# Mutating a nanobody against diaminopimelate epimerase

The target was diaminopimelate epimerase from Chloroflexota, possibly a single domain of it.

Target sequence: MELRLTLASMGNPHAIHWIDADVDQFPLARIGPQVEHHPLFPNRTNFQVVQVLSPEHVRHRVWERGTGITLASGTSASAVCAAGRLTGRTGDSITDSLPGGDLELSWDGQGSVFMTGPAARVFDAEWHEA

Starting nanobody, numbered sequentially along the chain: QVQLQESGGGLVQAGGSLRLSCAASGRIGKNLGDGWYRQAPGKERELVATIDSDGTIKYADSVRGRFTIARDNAKNTVYLQMNSLNPEDTAVYYCNAAYRSSGSWSVTIYWGQGTQVTVSS

Predicted structure:
């Protein structure tokens, strides 16, 4: 098995795996801890599995550092938005479909990633240029 | 592009030793770290030992002092020397390695097929 990763930082580390298949078929509970604790990441990492449906829409599943599988994550969605833009997989704005609901994110390649989500979720995620 | 092949598993009596090898082949880029994991029947896969690209080594508490990880960069091979084996060490052992592909800014983690280690009492 092999796992290709895009690495990103939102102040915290993220490893992003882009797949063509249904994101729900990915064995996240089995693979997530092996990525989180991989020696490549001295401070561990968050792990994202992303299915790109179009340049404006992704489906996304999250393994959070120290937590495991979660329904939503603001920094994870922000990392996916920035990485998708930078790798040419997405445009400037995306809908990020997570198990907990959809988030709308935009980033023009500089400054903060802007994110809007359901009122029941509390996220505070900004990308600051490294 | 990279294939990992484990070898050296088998059946051994308690108190015995085995040496596992994991050889990388194919279009090998820069090594970014190696690890050994194991999975016993009905249990989660667990980290056993890691060696990063700087040579920093970490061990799971359950194997510290009994197992030694080492990497031979010339052979693209990572080893796990397992001494003082006990029945609780019975598992399938998997190696993994991270590489940066030439001409790419992405990183890829590879896993081997696994090799069975069985420790009889």
């Amino acid at each position: 098995m092999e796992l290709r990763l895009t690495l990103a930082s939102m102040g915290n580390p993220h490893a992003i795996h882009w797949i063509d298949a249904d994101v729900d078929q990915f064995p996240l509970a089995r693979i997530g801890p092996q990525v989180e604790h991989h020696p490549l990441f001295p401070n561990r990492t968050n792990f994202q599995v992303v299915q790109v449906l179009s340049p404006e829409h992704v489906r996304h599943r999250v393994w959070e550092r120290g937590t495991g599988i979660t329904l939503a994550s603001g920094t994870s969605a922000s990392a996916v938005c920035a990485a998708g833009r930078l790798t040419g997989r997405t445009g400037d704005s995306i809908t990020d479909s997570l198990p907990g609901g959809d988030l709308e994110l935009s980033w023009d390649g500089q400054g903060s990633v802007f994110m809007t989500g359901p009122a029941a979720r509390v996220f505070d995620a900004e990308w600051h240029e490294a | 592009q990279v294939q990992l092949q484990e070898s050296g598993g088998g059946l051994v009596q308690a108190g015995g030793s085995l040496r596992l090898s994991c050889a990388a082949s194919g279009r090998i880029g820069k090594n970014l770290g190696d690890g050994w994991y194991r999975q016993a029947p009905g249990k989660e896969r667990e980290l056993v030992a890691t060696i990063d690209s700087d040579g920093t080594i970490k061990y799971a508490d359950s194997v510290r002092g009994r197992f030694t990880i080492a990497r031979d960069n010339a052979k693209n091979t990572v080893y796990l020397q397992m001494n003082s084996l006990n029945p609780e060490d019975t598992a399938v052992y998997y190696c993994n390695a991270a590489y940066r592909s030439s001409g790419s800014w992405s990183v890829t983690i590879y896993w081997g097929q696994g090799t069975q280690v069985t420790v009889s009492s």

All structures and effects on binding described here were computed, not measured.

## Y99V and T108V

The first mutant changed two residues in the binder's CDR3. Tyr99 had no lasting contact with the target, while Thr108 lay against the target's Leu3 and Arg4, in its N-terminal strand.

Once Y99V and T108V were made, the predicted interaction was strengthened, and this mutant became the parent. Val99 also stayed clear of the target, Val108 rested on target Glu2 and Arg4, and binder Trp111 lost a hydrogen bond to target Gln34. Valine favors strand geometry and may have suited the nonpolar stems of those charged side chains, but neither mutation could be credited alone.

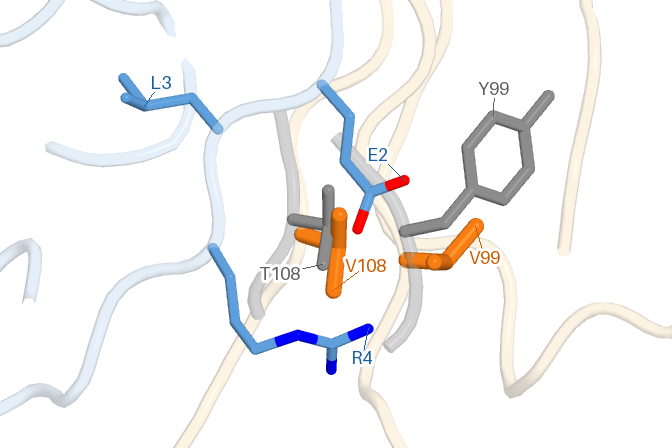
Y99V and T108V near target Glu2, Leu3 and Arg4, with old side chains in gray, new ones in orange and target residues in blue. Throughout, dashed lines are the polar contacts of just the one model drawn; only those that persist from model to model count as bonds in the text.

## W105N

In the parent, Trp105 of CDR3 leaned on the target's loop residues Trp127 and Glu129 and made a backbone hydrogen bond to target Leu7.

The predicted affinity of the W105N mutant, set against the parent, came out ahead, so Asn105 was carried forward. It only grazed target Leu5, although later models showed the backbone bond to Leu7. The contacts did not explain the gain, but the large ring was evidently dispensable.

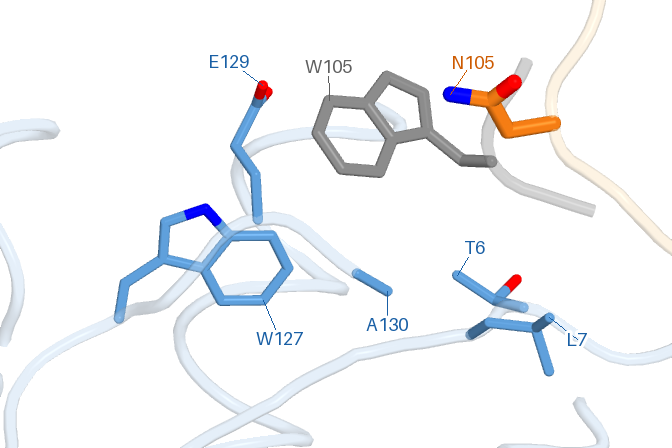
W105N beside target Leu7, Trp127 and Glu129.

## I109T

The binder's Ile109, in CDR3, paired its backbone with target Leu3 and set its side chain among target Leu5, His38 and Leu40.

For I109T, predicted binding was much lower, and the parent was kept. The mutant could not be placed on the target with confidence. Threonine retains isoleucine's branching but is smaller and polar, so it probably filled this largely hydrophobic site poorly.

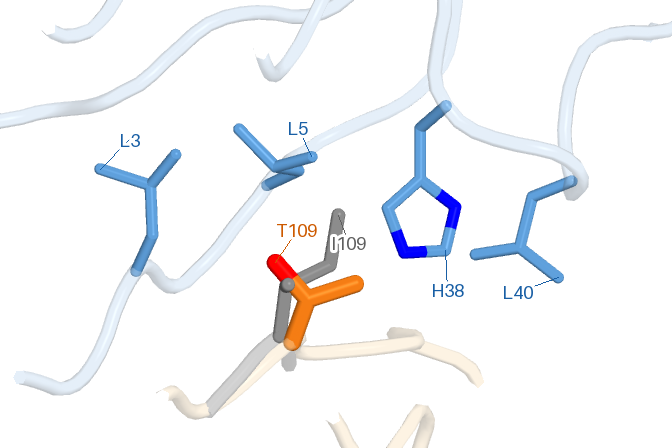
I109T overlaid on the parent's pose, with target Leu3, Leu5, His38 and Leu40.

## N96L and A98H

These CDR3 positions faced a target loop: Asn96 hydrogen-bonded to its His38, and Ala98 touched its Leu40.

Once N96L and A98H were made, the modelled interaction was undermined, and both were dropped. Leu96 met target Pro39 but could not replace the hydrogen bond. His98 still touched target Leu40, which gained contact with binder Val107 but lost it with binder Leu32 and Ile109. Binder Ser101 also lost a hydrogen bond to target Arg4. Crowding around Leu40, the missing His38 bond, or both may have been responsible.

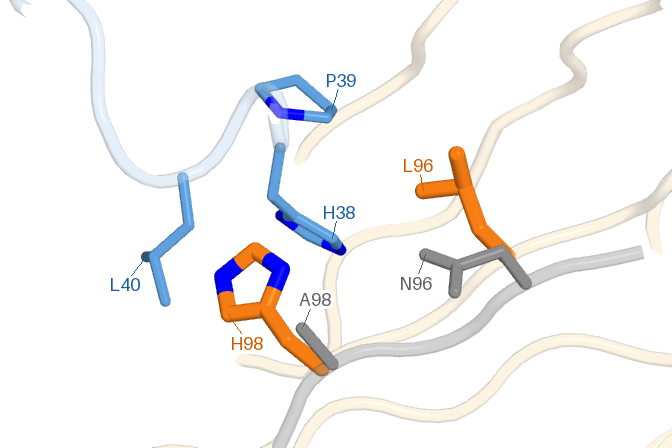
N96L and A98H at target His38, Pro39 and Leu40.

## V107E

Val107 of CDR3 formed a backbone hydrogen bond with target Leu5 and nestled against target Leu7.

The computed affinity of the V107E mutant came out far behind the parent's, and valine stayed. No reliable arrangement of the complex emerged. A likely reason was the cost of stripping water from a carboxylate among leucines, which offer no compensating charge.

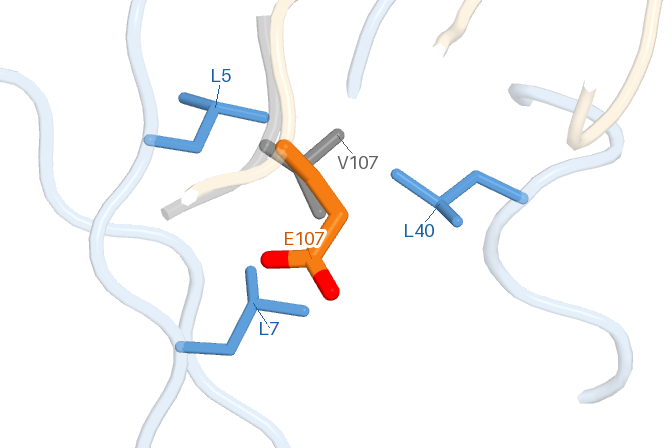
V107E among target Leu5, Leu7 and Leu40.

## S101G

The binder's Ser101, also in CDR3, hydrogen-bonded to target Arg4.

For S101G, predicted binding was higher, and this mutant became the parent. Gly101 had no persistent contact of its own, but binder Val107 now reached target Leu40. Glycine permits backbone angles that other residues resist, and may have let the loop settle more comfortably. An exposed hydrogen bond, which competes with water, can be cheap to give up.

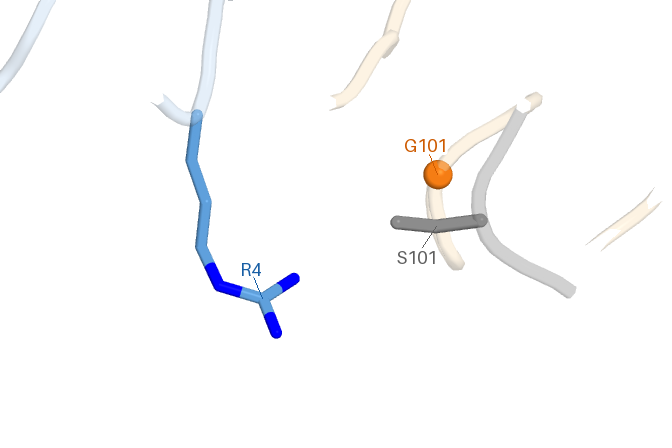
S101G near target Arg4.

## S106L and Y110R

Within CDR3, Ser106 only brushed target Leu5, and Tyr110 lay against target Glu2.

With S106L and Y110R, the predicted interaction was weakened, so the parent stood. Leu106 touched target Arg4 and Leu5, and Arg110 formed a salt bridge with target Glu2, but binder Val107 lost its side-chain contact with target Leu5. The additions may have cost packing at a more important position, though their separate effects were unknown.

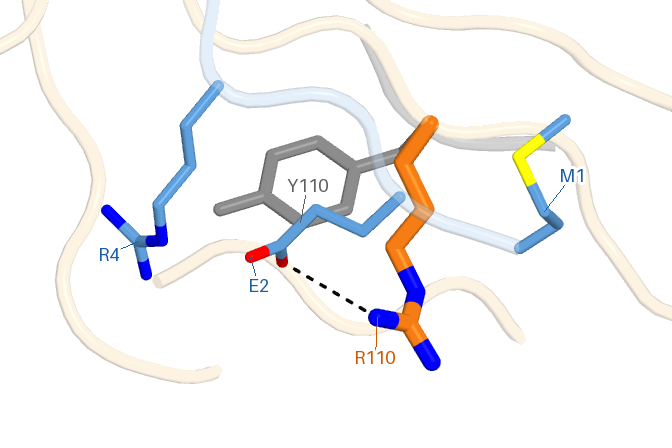
Y110R with target Met1, Glu2 and Arg4.

## N105Y and S106I

The parent's Asn105 held target Leu7 through a backbone hydrogen bond, while its neighbor Ser106 made only glancing contact with target Leu5.

The predicted affinity of the N105Y and S106I mutant came out behind the parent's, and neither mutation was kept. Tyr105 preserved the backbone bond and reached target Thr6 and Glu129, and Ile106 also met Thr6. These added contacts did not explain the decline, although it was consistent with the earlier gain from removing a ring at 105.

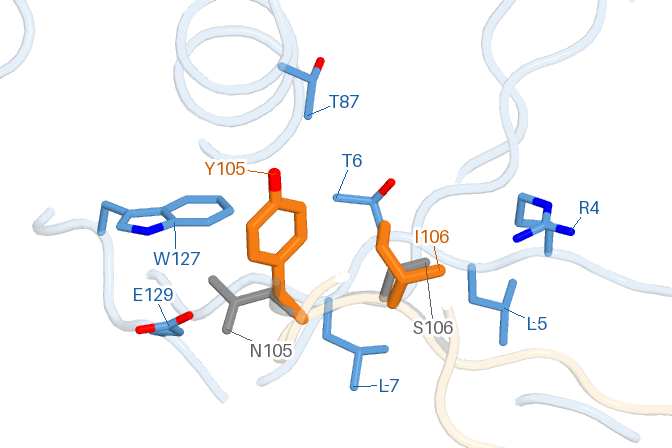
N105Y and S106I near target Leu5, Thr6, Leu7 and Glu129.

## I109Y

This mutation returned to binder Ile109, whose side chain sat between Leu5 of the target's strand and His38 and Leu40 of its loop.

For I109Y, computed binding was far lower, and isoleucine was retained. The prediction gave no trustworthy placement of the binder. Tyrosine was probably too large for the space. Together with I109T, this suggested a site sensitive to both size and polarity.

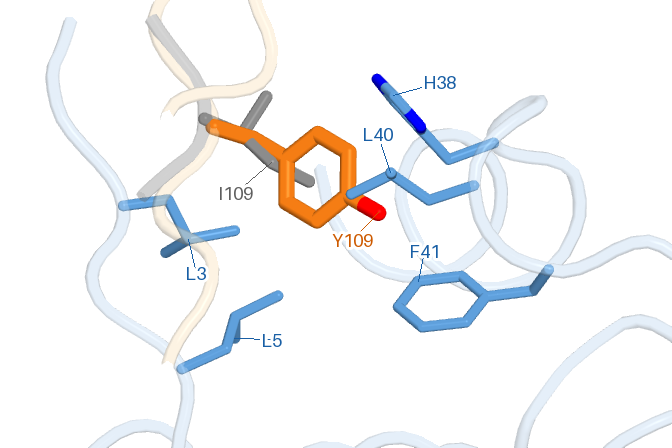
I109Y superimposed on the parent's pose, with target Leu5, His38, Leu40 and Phe41.

## N96I and N105F

Both binder asparagines made hydrogen bonds, Asn96 to target His38 and Asn105, through its backbone, to target Leu7.

Once N96I and N105F were made, the predicted interaction was severely undermined, and the parent remained. Ile96 touched target Pro39 in place of the His38 bond. Phe105 kept its backbone bond and lay against target Trp127 and Glu129, much as tryptophan had. Binder Trp111 gained contact with target His38 and a hydrogen bond to Gln34. Either the lost bond at 96 or the restored ring at 105 could have outweighed these gains.

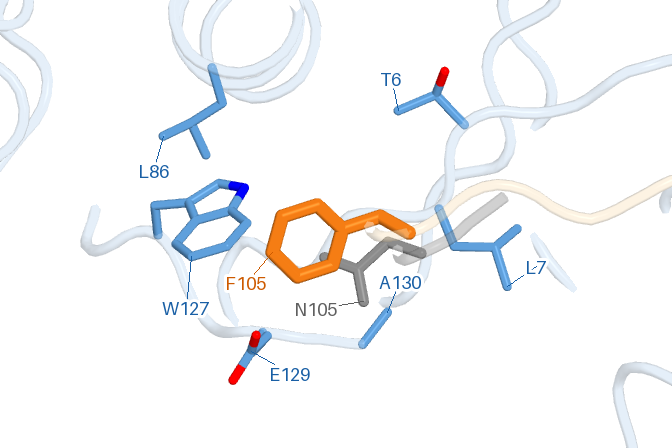
N105F beside target Leu7, Trp127 and Glu129.

## Y110L

The ring of binder Tyr110, at the end of CDR3, rested on target Glu2.

The modelled affinity of the Y110L mutant came out about even with the parent's, and tyrosine was left in place. Leu110 touched the same glutamate. Neither the aromatic ring nor its hydroxyl seemed necessary, perhaps because simple nonpolar contact sufficed.

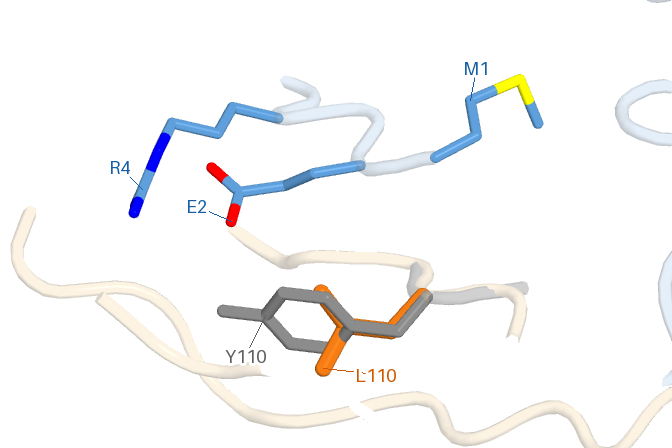
Y110L near target Met1, Glu2 and Arg4.

## V107M

In this parent, Val107 was surrounded by target Leu5, Leu7 and Leu40, with its backbone bonded to Leu5.

For V107M, predicted binding was lower, and the mutation was discarded. Met107 kept all these contacts and extended to target Phe41, while binder Trp111 gained a hydrogen bond to target Gln34. The contacts alone did not account for the loss. Methionine is more flexible and less inclined to form strands, so it may have cost more to hold in place.

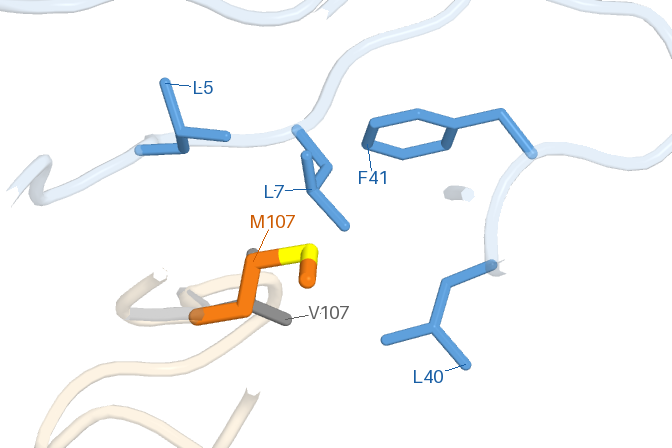
V107M among target Leu5, Leu7, Leu40 and Phe41.

## L32W and N105H

The binder's Leu32, in CDR1, touched target Leu40, and Asn105 in CDR3 made its backbone bond to target Leu7.

With L32W and N105H, the computed interaction was greatly weakened, and the parent was unchanged. Trp32 still met target Leu40, and His105 kept the backbone bond while reaching target Glu129. Binder Val107, however, lost its packing against target Leu5. Either ring may have shifted the fit.

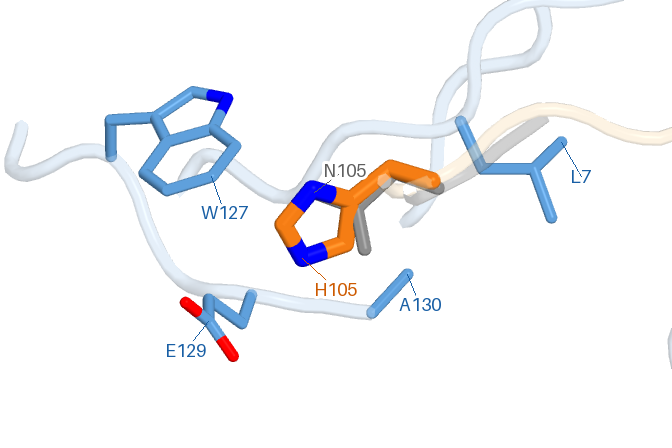
N105H near target Leu7, Trp127 and Glu129.

## I109L and Y110F

These conservative mutations replaced binder Ile109, which touched target Leu5, His38 and Leu40, and binder Tyr110, which touched target Glu2.

The predicted affinity of the I109L and Y110F mutant came out behind, so the parent was retained. Leu109 kept the backbone bond to target Leu3 and the contacts with Leu5 and His38, but no longer reached Leu40. Phe110 stayed on Glu2. Since position 110 had tolerated leucine, the altered branching at 109 was the likelier cause, though it was not tested alone.

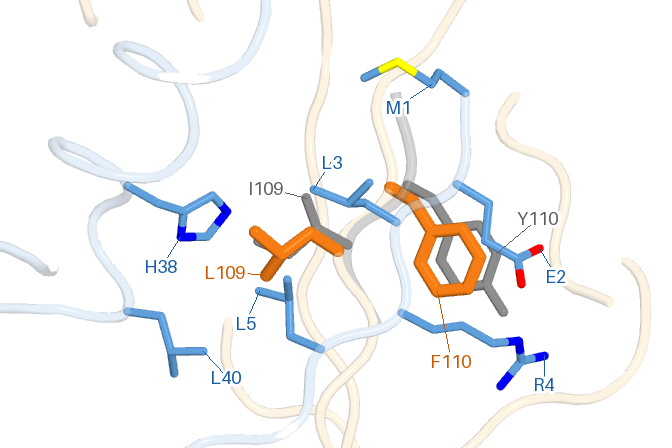
I109L and Y110F with target Glu2, Leu3, Leu5, His38 and Leu40.

## N105T and I109H

Binder Asn105 and Ile109 both paired with the target's strand, at Leu7 and Leu3 respectively, and Ile109 also filled the space beside target Leu5 and Leu40.

For N105T and I109H, predicted binding was much lower, and both were rejected. The binder's position on the target became uncertain. A polar ring at 109 would plausibly have been enough, given the other substitutions there, so little could be learned about Thr105.

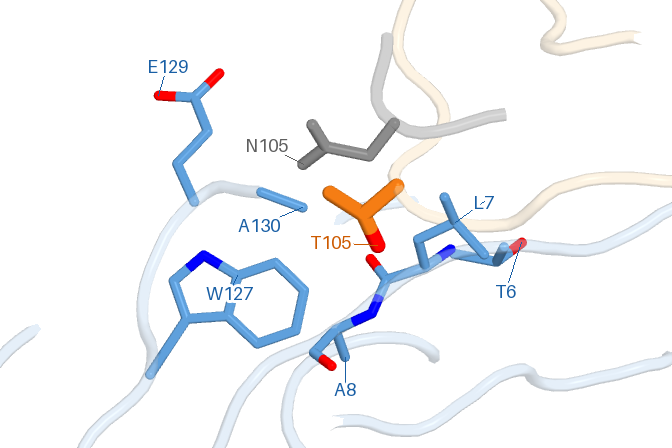
N105T overlaid on the parent's pose, with target Thr6, Leu7, Trp127 and Glu129.

## A98G

The methyl group of binder Ala98 sat against target Leu40.

Once A98G was made, the predicted interaction was sharply undermined, and alanine stayed. Gly98 only skimmed target His38 and Leu40. Binder Val108 lost contact with target Glu2, and the framework's Arg45 came close to the like-charged target Arg30, although binder Trp111 gained a hydrogen bond to target Gln34. Removing the methyl probably left a gap and loosened the base of CDR3.

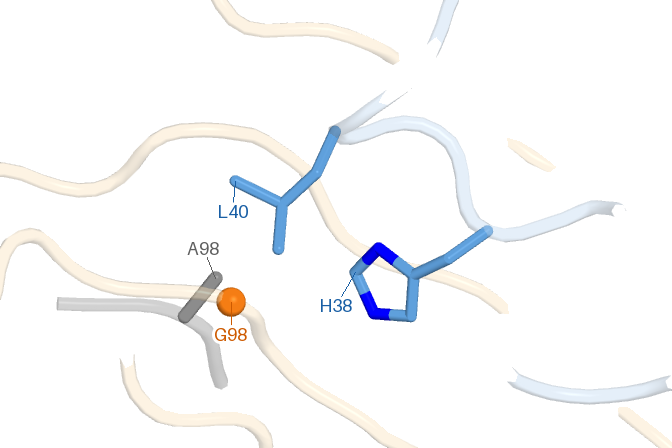
A98G beside target His38 and Leu40.

## L32F and Y110D

In the parent, Leu32 of CDR1 contacted target Leu40, and Tyr110 of CDR3 contacted target Glu2.

The computed affinity of the L32F and Y110D mutant came out far behind, and the parent was kept. No dependable model of the complex was obtained. Asp110 may have repelled target Glu2, and Phe32 may have crowded target Leu40, but the effects could not be separated.

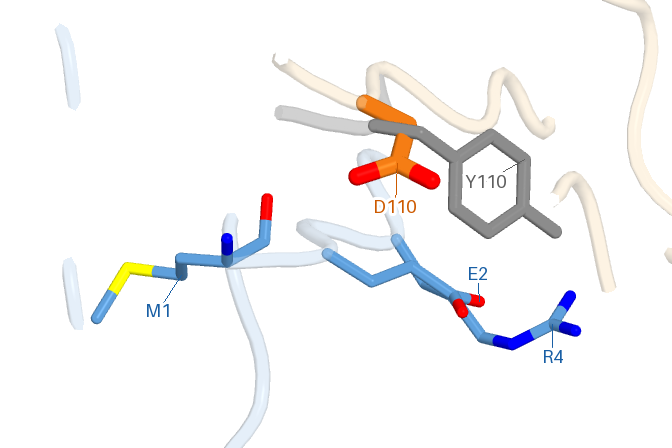
Y110D with target Met1, Glu2 and Arg4.

## What this target wants from a binder

The best design carried Y99V, S101G, W105N and T108V. It had a confidently modelled interface and was predicted to bind far better than the starting nanobody.

Final sequence: QVQLQESGGGLVQAGGSLRLSCAASGRIGKNLGDGWYRQAPGKERELVATIDSDGTIKYADSVRGRFTIARDNAKNTVYLQMNSLNPEDTAVYYCNAAVRGSGSNSVVIYWGQGTQVTVSS

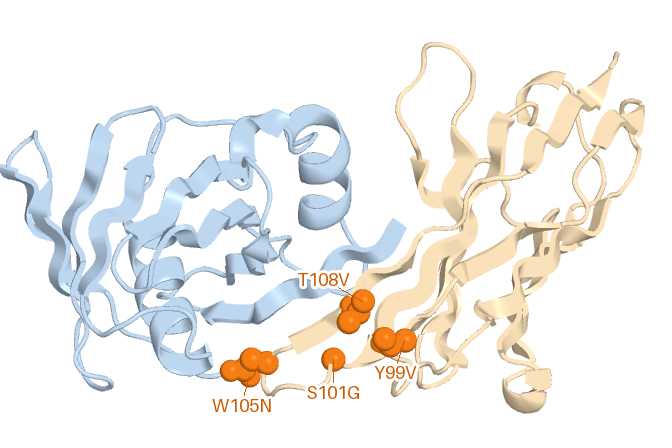
The final complex, with the target in pale blue, the binder in pale orange and side chains that differ from the start as orange spheres.

The predictions favored a binder that paired with the target's N-terminal strand. Binder Asn105, Val107, Ile109 and Trp111 made backbone hydrogen bonds to target Leu7, Leu5, Leu3 and Met1, respectively. Branched hydrophobic side chains suited the center, with valine at 107 and isoleucine at 109, both reaching target Leu5 and Leu40.

Against the target's loop, the predictions favored Ala98 and Leu32 beside Leu40 and Asn96 bonded to His38, though only alanine's role was tested alone. Binder Leu47 and Thr50 on target Pro39, and binder Arg45 and Trp111 on target Gln34, completed the interface but were never varied. Elsewhere in the binder, asparagine was preferred to tryptophan at 105 and glycine to serine at 101, while 110 accepted tyrosine or leucine.

The predictions argued against charge or extra length at 107, polar or aromatic residues at 109, and glycine at 98. Rings at 32 and 105, larger hydrophobic residues at 106, loss of Asn96 and charge at 110 were also disfavored, mostly on the weaker evidence of paired mutations. Preserving the close fit around target Leu5 and Leu40 appeared to matter more than adding contacts at the edges.